The target is a phosphoribosyltransferase family protein from Propionibacteriales, possibly a single domain of it: MTPFRAWPDPRPPGLPPPTAAAPYAGELRSLILAHKEQARYALAKPLGQVLATAVRTALGDRRAGWLCPVPSAPATVRQRGHDPLRRITKAAVRSLRRQGIDARLADALRVVRRPDDQAGLSAERRTANLDGAFGPRSRWAETLMDQPLLLVDDVITTGSTLSEACRALDSRGIPVLGCAVLAATQRLSPSGS

The starting design is a 93-residue minibinder: SKAIEEADKLARKANKEMQKLIKKAQKKIAKKYGGKLDEDQIEEILKKLAKDYLKKLIKKAKSKEDKEALFALYMNYGDNDDEEEIEKYLDSQ

Here is the predicted structure of the unmutated complex.
């Protein structure tokens, strides 16, 4: 399984270079869903090993880097009973460290709760619009200012989530080297170089 | 394997019970503070509750598979230092 550059088409503005470990298909798709939806917690280790291959490719020759998972809203984590992406990311950190790469997790993003959402009235009318969905956690700005940082997600489709995550980090001057994901859908542009 | 499947079952049961405790804690927080805590403050209180609960279960669990499954659940809440402590414990078992 060889990681590949997973640019969506159209490419969202500001998306850092995305690297996927594999296509979102077959056994990998089944494992991602089983871990996430069926709470198959032991799958975190093999999924973390897969994610680590994308991270290594995205890091190139670097021997250190920070991994920032796209956050889930705290209410979603409570309702689901776990935070699958964060768990997979930590498992990837463990895998990379065993390989001699100084990988570390940065919980540098939060989900922004809008005033309308706090009223509890708008859950059904929320759209897929991600503008302003994330904000940076300011305590990370100094730590990450001159460090290689990869955004992490499980699946890239349109890239909108990762583009918004990058915007949030950029608002605090935190540079983003790229993205690493487990899987990419196959709607990628062959001409996007 | 069967040992891993049984360990995941144990962890799912633990998670279900933990979510009940979290829900009770949320009600107590709302009653005691009347909405004076913001969402980040509430999140930190609930994360501490979850970490304490799971750490106890990890130590009580009898098999390494059970401990590892509970640790996978713990990773949702622990920071790097918390998790390093548990990893060291598990390696000694």
């Amino acid at each position: 399984m060889t990681p590949f550059r997973a640019w969506p088409d159209p490419r969202p503005p500001g998306l850092p270079p995305p690297t996927a470990a594999a296509p979102y298909a077959g056994e990998l798709r089944s494992l991602i869903l089983a871990h996430k939806e069926q709470a198959r917690y032991a799958l975190a280790k093999p999924l973390g090993q897969v994610l680590a291959t994308a991270v290594r490719t995205a890091l190139g020759d670097r021997r250190a880097g920070w991994l920032c998972p796209v956050p889930s809203a705290p209410a979603t984590v409570r309702q689901r009973g776990h935070d699958p992406l964060r768990r997979i990311t930590k498992a990837a950190v463990r895998s990379l460290r065993r390989q001699g790469i100084d990988a570390r997790l940065a919980d540098a993003l939060r989900v922004v709760r809008r005033p309308d959402d706090q009223a509890g009235l708008s859950a059904e009318r929320r759209t897929a619009n991600l503008d302003g969905a994330f904000g940076p956690r300011s305590r990370w700005a100094e730590t990450l200012m001159d460090q290689p940082l990869l955004l992490v997600d499980d699946v890239i489709t349109t890239g909108s989530t990762l583009s918004e995550a990058c915007r949030a980090l950029d608002s605090r001057g935190i540079p983003v080297l790229g993205c690493a994901v487990l899987a990419a859908t196959q709607r990628l542009s062959p001409s996007g170089s | 394997s069967k040992a891993i499947e049984e360990a995941d079952k144990l962890a799912r049961k633990a998670n279900k019970e933990m979510q009940k405790l979290i829900k009770k804690a949320q009600k107590k927080i709302a009653k005691k503070y009347g909405g004076k805590l913001d969402e980040d403050q509430i999140e930190e209180i609930l994360k501490k509750l979850a970490k304490d609960y799971l750490k106890k279960l990890i130590k009580k669990a009898k098999s390494k598979e059970d401990k590892e499954a509970l640790f996978a659940l713990y990773m949702n809440y622990g920071d790097n230092d918390d998790e390093e402590e548990i990893e060291k414990y598990l390696d000694s078992q």

The site is rich in positive charge. A helical stretch of the target presents R86, R87, K90 and R94, with the G81 to D83 loop and the A39 to A42 segment nearby. The binder meets it with parts of four helices. All structures and binding effects described here are computed, and none has been measured. Each round mutates the working design, meaning the best so far, and is compared with it.

## Round 1: position 8

The first mutation is D to E at position 8. The binder's D8 forms a salt bridge with target R40 and a hydrogen bond to the backbone of target A42. Predicted binding is essentially unchanged, so D8 stays. E keeps the charge on a longer side chain, but the variant cannot be placed reliably enough to say whether those bonds survive.

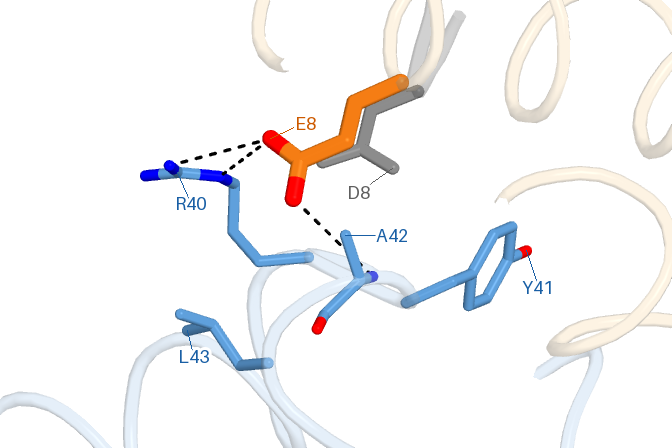
D to E at position 8 near target R40, Y41 and A42, with the old side chain gray, the new one orange and target residues blue. Only one of the repeated predictions is pictured each time, with dashes for its possible hydrogen bonds; the description keeps to bonds found in a majority of the models.

## Round 2: position 72

Next comes A to Q at position 72, where the small alanine rests against target Y41 and R87 and hydrogen-bonds to R87 through its backbone. The mutation is predicted to be harmless but brings no clear gain, and is not kept. How the larger glutamine would sit is uncertain.

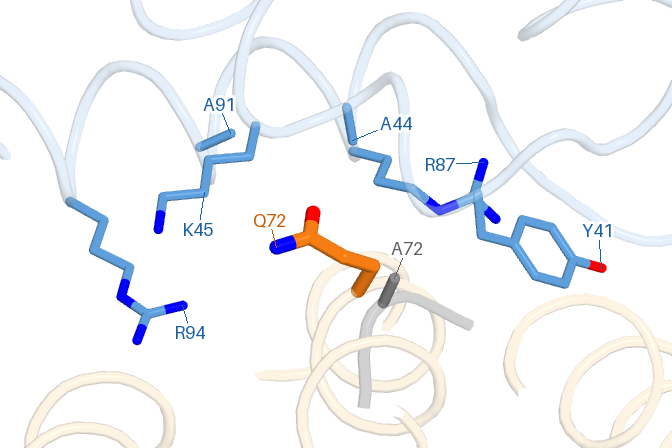
A to Q at position 72, with target Y41, R87 and A91.

## Round 3: position 19

Q to K at position 19 puts a positive charge on a residue lying against target G81. The variant ranks about level with the working design, which keeps Q19. No dependable pose emerges to explain the result.

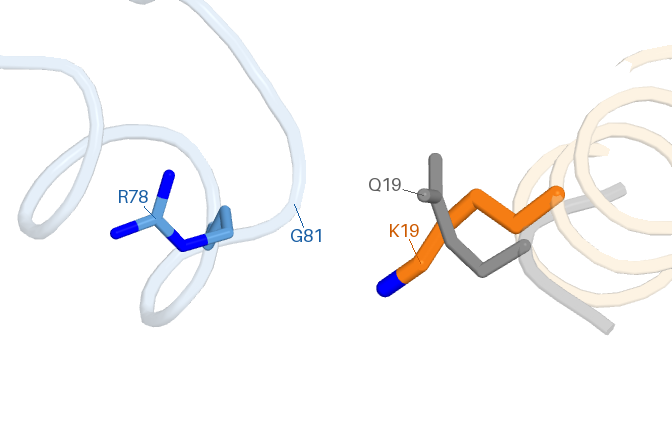
Q to K at position 19, beside target R78 and G81.

## Round 4: positions 11, 12 and 26

This round combines A to W at position 11, R to I at position 12 and Q to E at position 26. The original residues touch target Y41, A39 and, faintly, R78, respectively. Predicted affinity falls, and the set is dropped. Tryptophan may crowd Y41, but the pose is unresolved and no single mutation can be blamed.

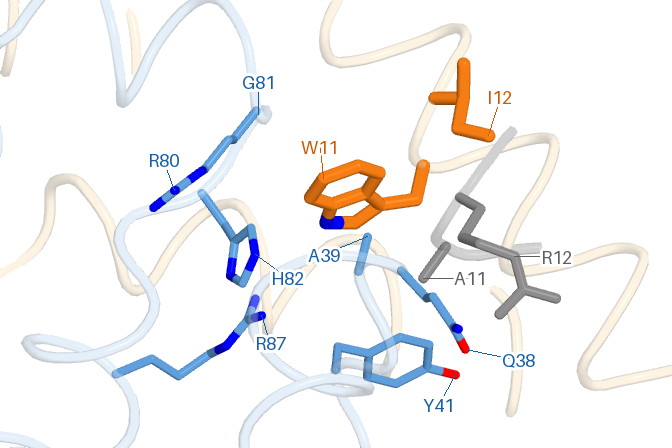
A to W at position 11 and R to I at position 12, near target Q38, A39 and Y41.

## Round 5: positions 8, 26 and 73

The mutations are D to Y at position 8, Q to R at position 26 and L to W at position 73. Binder D8 pairs with target R40, Q26 grazes target R78, and L73 leans on target Y41. Together they are predicted to be harmful and are discarded. Placement is uncertain, though trading an acid away and adding a base plausibly suits this positive surface poorly.

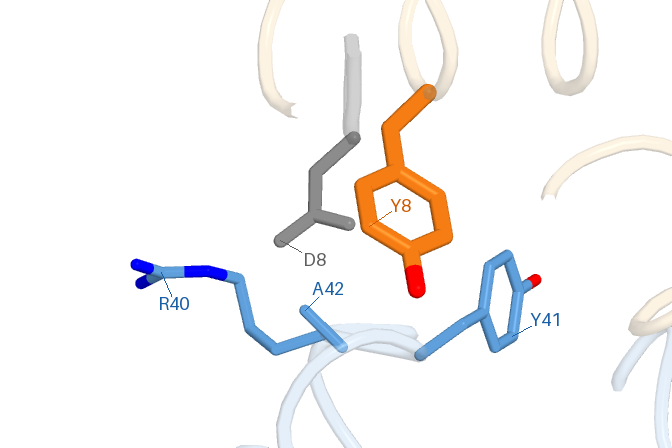
D to Y at position 8, with target R40, Y41 and A42.

## Round 6: positions 8, 40 and 75

D to F at position 8 comes with D to R at position 40 and M to D at position 75. Besides the D8 bridge to target R40, this involves binder D40, at the fringe of target R137, and M75, which lies against target R87 and K90. The variant ranks lower and is set aside. It has no reliable pose; lost charge pairing and lost nonpolar contact are both possible causes.

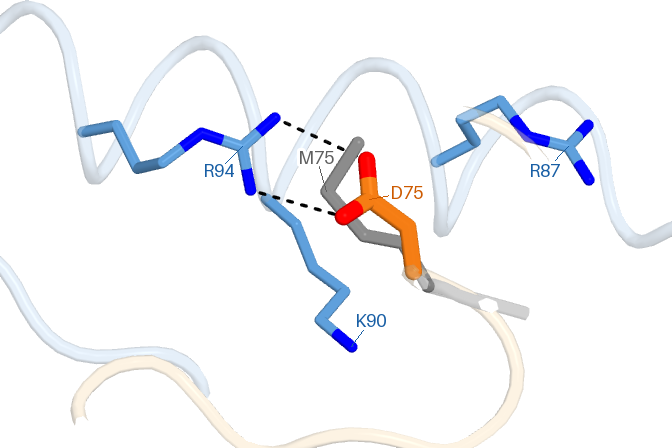
M to D at position 75, among target R87, K90 and R94.

## Round 7: position 76

N to Y at position 76 replaces a residue that nestles against target H82 and D83, hydrogen-bonding to the D83 backbone and to target R87. Predicted binding is reduced, so N76 stays. The new contacts are unknown, but a bulky ring probably cannot reproduce the bonds of a short polar side chain.

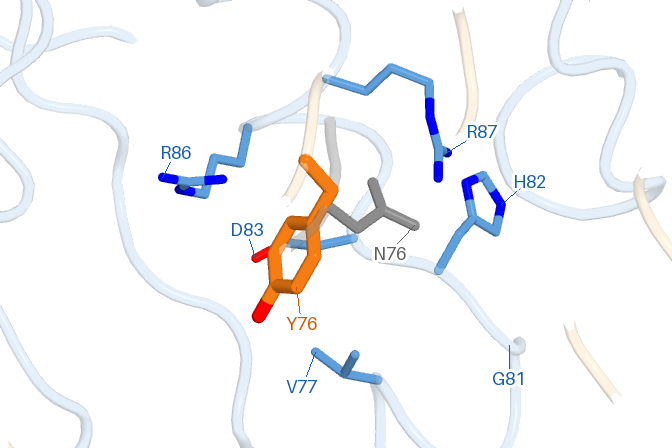
N to Y at position 76, with target H82, D83, R86 and R87.

## Round 8: positions 69, 71 and 73

Helix 3 of the binder receives A to V at position 69, F to R at position 71 and L to N at position 73. A69 skims target Y41, L73 rests on it, and F71 lies against target R94. The modelled interface deteriorates, and none is kept. An arginine facing R94 could be repelled, although without a settled pose or separate tests that remains a guess.

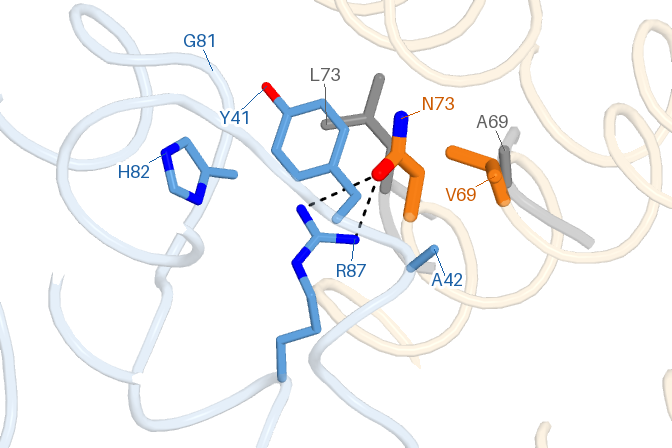
L to N at position 73 and A to V at position 69, near target Y41 and R87.

## Round 9: position 87

E to M at position 87 alters a binder residue that both lies along target R94 and forms a salt bridge with it. Predicted affinity holds roughly steady, and the working design remains the starting one. The bridge may be dispensable, though the methionine's position is unclear.

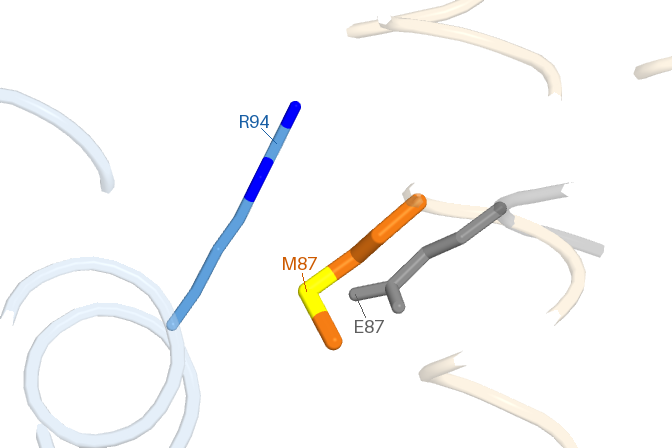
M in place of E at position 87, beside target R94.

## Round 10: position 75

This time the mutation is M to F at position 75. The methionine contacts target R87 and K90, while its backbone hydrogen-bonds to target R86. The change is predicted to be helpful, and F75 enters the working design. The phenylalanine keeps those contacts and also reaches target A91. Arginine and lysine have long hydrocarbon stems, which together with the alanine probably offer the ring a nonpolar patch.

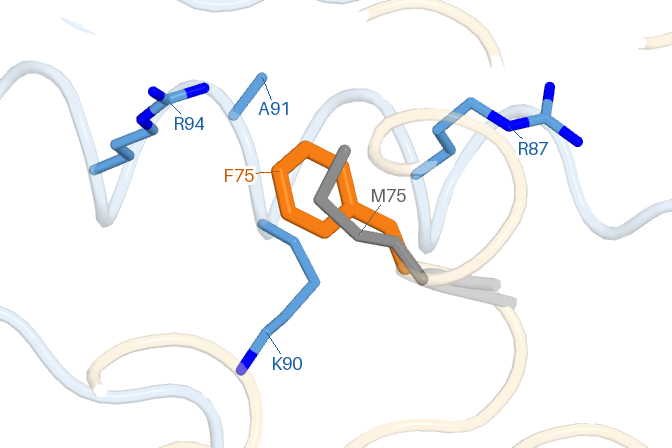
M to F at position 75, with target R87, K90, A91 and R94.

## Round 11: position 73

L to S at position 73 shortens the side chain resting on target Y41. Predicted affinity falls sharply, and L73 is retained. There is no trustworthy pose, but serine is probably too short to cover the tyrosine ring.

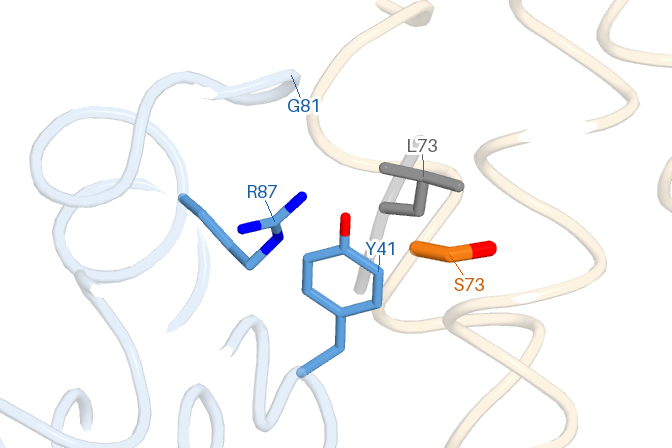
L to S at position 73, near target Y41, G81 and R87.

## Round 12: position 76

N to D at position 76 adds a negative charge with almost no change in shape. The asparagine touches target H82 and D83 and hydrogen-bonds to the D83 backbone, to R87 and, through its own backbone, to R86. Predicted binding is greatly improved, and D76 joins F75 in the working design.

The aspartate loses the H82 contact but keeps the bonds to D83 and R86, and the link to R87 becomes a salt bridge. Adding charge without bulk likely explains why it fares so differently from tyrosine. Elsewhere, binder R12 gains hydrogen bonds to the backbone of target Q38 and A39, and binder D40 pairs with target R139.

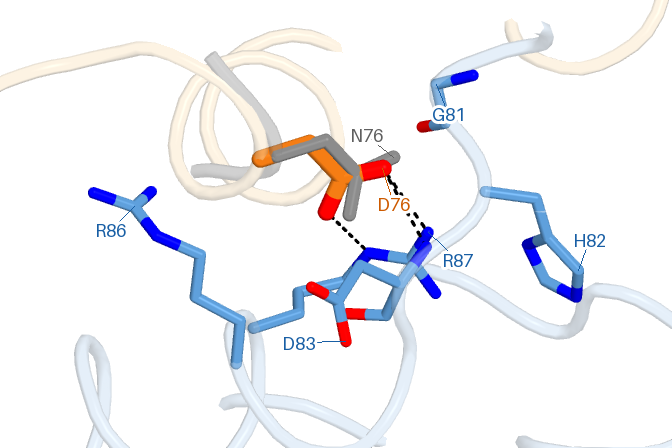
N to D at position 76, with target H82, D83, R86 and R87.

## Round 13: positions 69, 73 and 91

A to I at position 69 is joined by L to Q at position 73 and D to W at position 91. Binder A69 brushes target Y41, L73 sits against it, and D91 forms a salt bridge with target R98. The variant ranks far lower and is dropped.

The binder shifts on the target. I69 now presses on Y41, Q73 only grazes it, and W91 finds no lasting contact. The larger residue at 69 or the lost bridge to R98 could be responsible, but the effects cannot be separated.

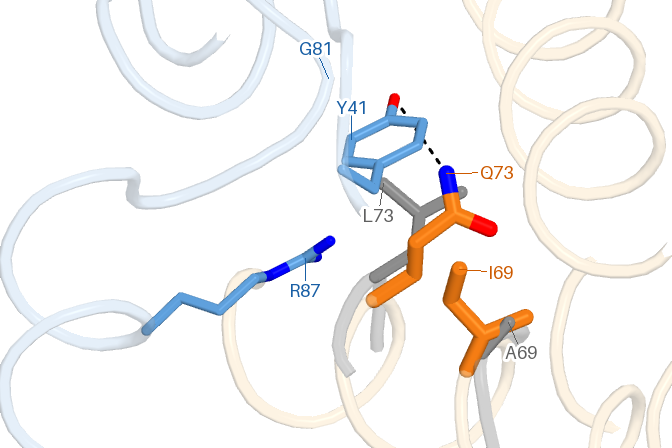
L to Q at position 73 and A to I at position 69 near target Y41, G81 and R87, with the old binder laid onto the new pose.

## Round 14: positions 73, 75 and 83

Here L to Q at position 73 accompanies F to M at position 75 and E to T at position 83. Binder L73 contacts target Y41, F75 covers target R87, K90 and A91, and E83 forms a salt bridge with K90. Predicted affinity rises substantially, and this becomes the working design, with D76 still in place.

Q73 now both lies against Y41 and hydrogen-bonds to it. The restored M75 keeps the phenylalanine's contacts, including A91, and T83 touches K90 with a hydrogen bond replacing the bridge. The credit belongs to the set, and comparison with round 13 suggests that glutamine's value at 73 depends on the surrounding residues.

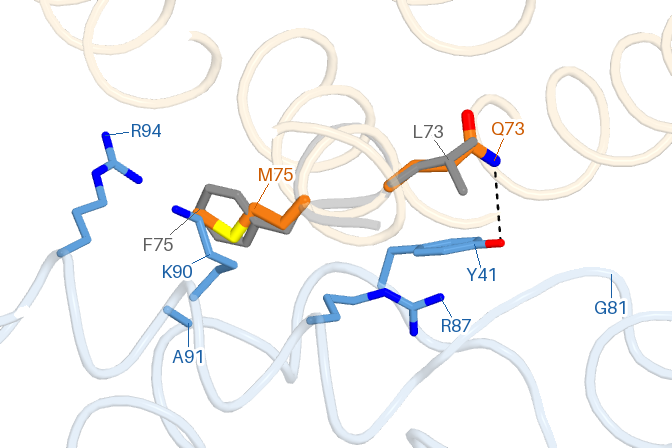
F to M at position 75 and L to Q at position 73, with target Y41, R87, K90 and A91.

## Round 15: position 80

N to W at position 80 changes a binder residue that touches target R104 and hydrogen-bonds to target K90 and the backbone of L105. The mutation is predicted to be very harmful, so N80 stays. The pose is uncertain, but tryptophan is probably too large to preserve that polar arrangement.

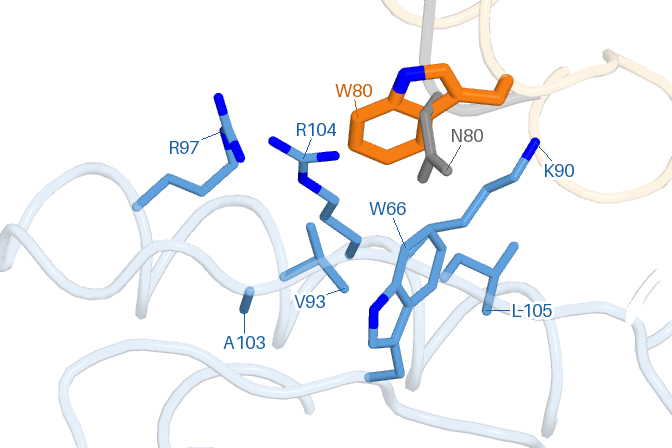
N to W at position 80, among target W66, K90, R104 and L105.

## Round 16: positions 78, 84 and 87

This round makes G to L at position 78, E to M at position 84 and E to R at position 87. The binder's loop residue G78 hydrogen-bonds through its backbone to target R86, E84 pairs with target R97, and E87 lies along target R94. Predicted binding is strongly reduced, and the set is rejected. With no firm pose, a strained loop, a lost bridge and repulsion from R94 are all candidates.

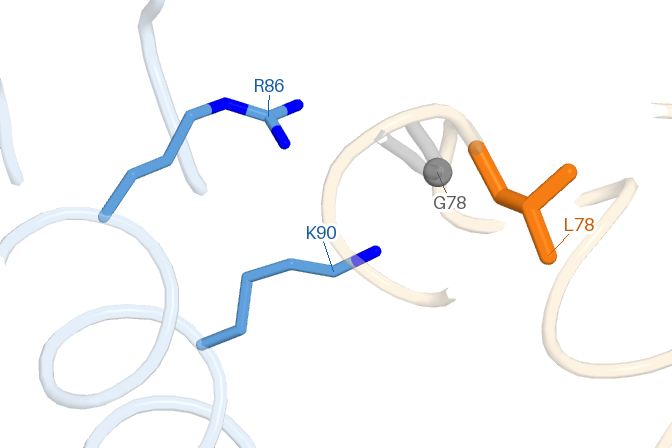
G to L at position 78, near target R86 and K90.

## Round 17: position 75

M to Y at position 75 replaces the methionine lying across target R87, K90 and A91. The modelled interface deteriorates markedly, and M75 remains. The tyrosine touches and hydrogen-bonds to K90 but loses R87, A91 and the backbone bond to target R86, while binder Q19 parts from target G81. Since phenylalanine was accommodated earlier, the added hydroxyl is the likely problem, although neighboring binder residues have also changed since then.

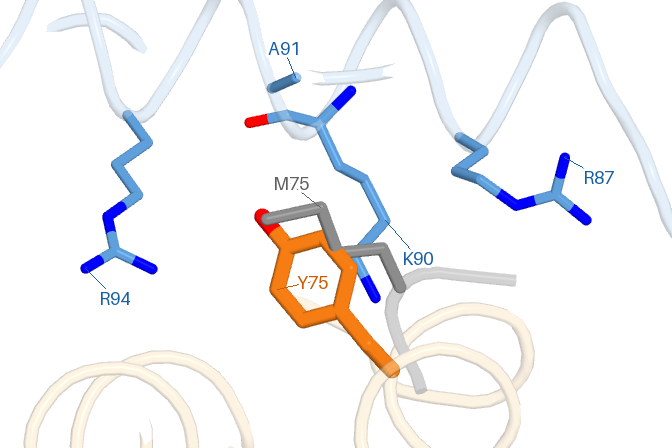
M to Y at position 75, with target R87, K90, A91 and R94.

## Round 18: positions 8, 11 and 12

Helix 1 takes D to V at position 8, A to V at position 11 and R to W at position 12. Binder D8 bonds to target R40 and the backbone of Y41 and A42, A11 touches Y41, and R12 contacts Y41 and bonds to the A39 backbone. The variant ranks much lower and is not kept. Its placement is unresolved, but nonpolar side chains would be expected to leave those backbone groups without partners.

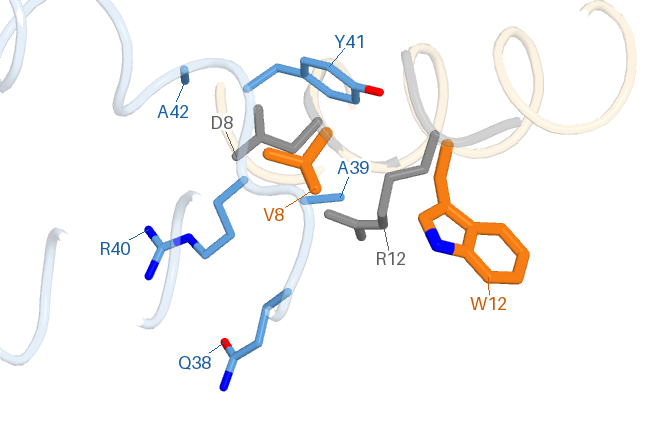
D to V at position 8 and R to W at position 12 near target Q38 to A42, with the variant laid onto the earlier design's pose.

## What this target wants

The best design comes from round 14: SKAIEEADKLARKANKEMQKLIKKAQKKIAKKYGGKLDEDQIEEILKKLAKDYLKKLIKKAKSKEDKEALFAQYMDYGDNDDTEEIEKYLDSQ

It differs from the start by L to Q at position 73, N to D at position 76 and E to T at position 83. It ranks far higher in predicted binding, and its interface is modelled with confidence.

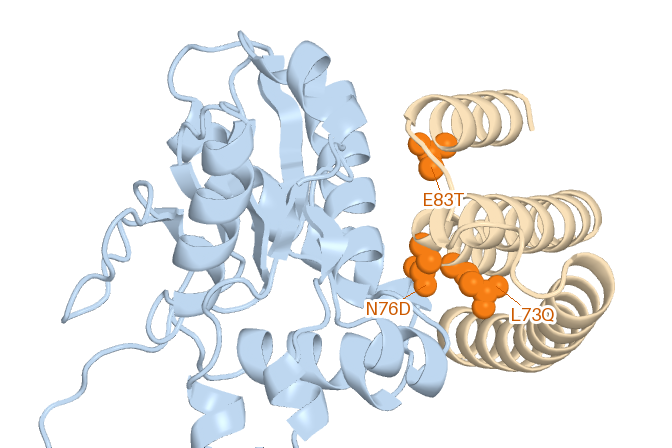
The final complex, with the target pale blue, the binder pale orange and side chains that differ from the start as orange spheres.

The predictions favor an interface centered on binder helix 3. Position 76 has the clearest preference, a short acid that pairs with target R87 and bonds to the D83 backbone. Position 75 suits nonpolar M or F across target R87, K90 and A91. Position 73 needs enough length to lie on target Y41, as L does, or Q in the right setting.

Around that center, the predictions support keeping the compact, polar N80 against target K90 and L105, with T83 also meeting K90 in the best combination. Retaining binder D8 and R12 for the target's A39 to A42 segment, G78 in the loop and E84 opposite target R97 looks prudent, though the losses there come only from combined mutations.

The predictions argue against tyrosine at 75 or 76, tryptophan at 80 and serine at 73. Every combination that introduces an arginine also ranks lower, consistent with the site's positive charge.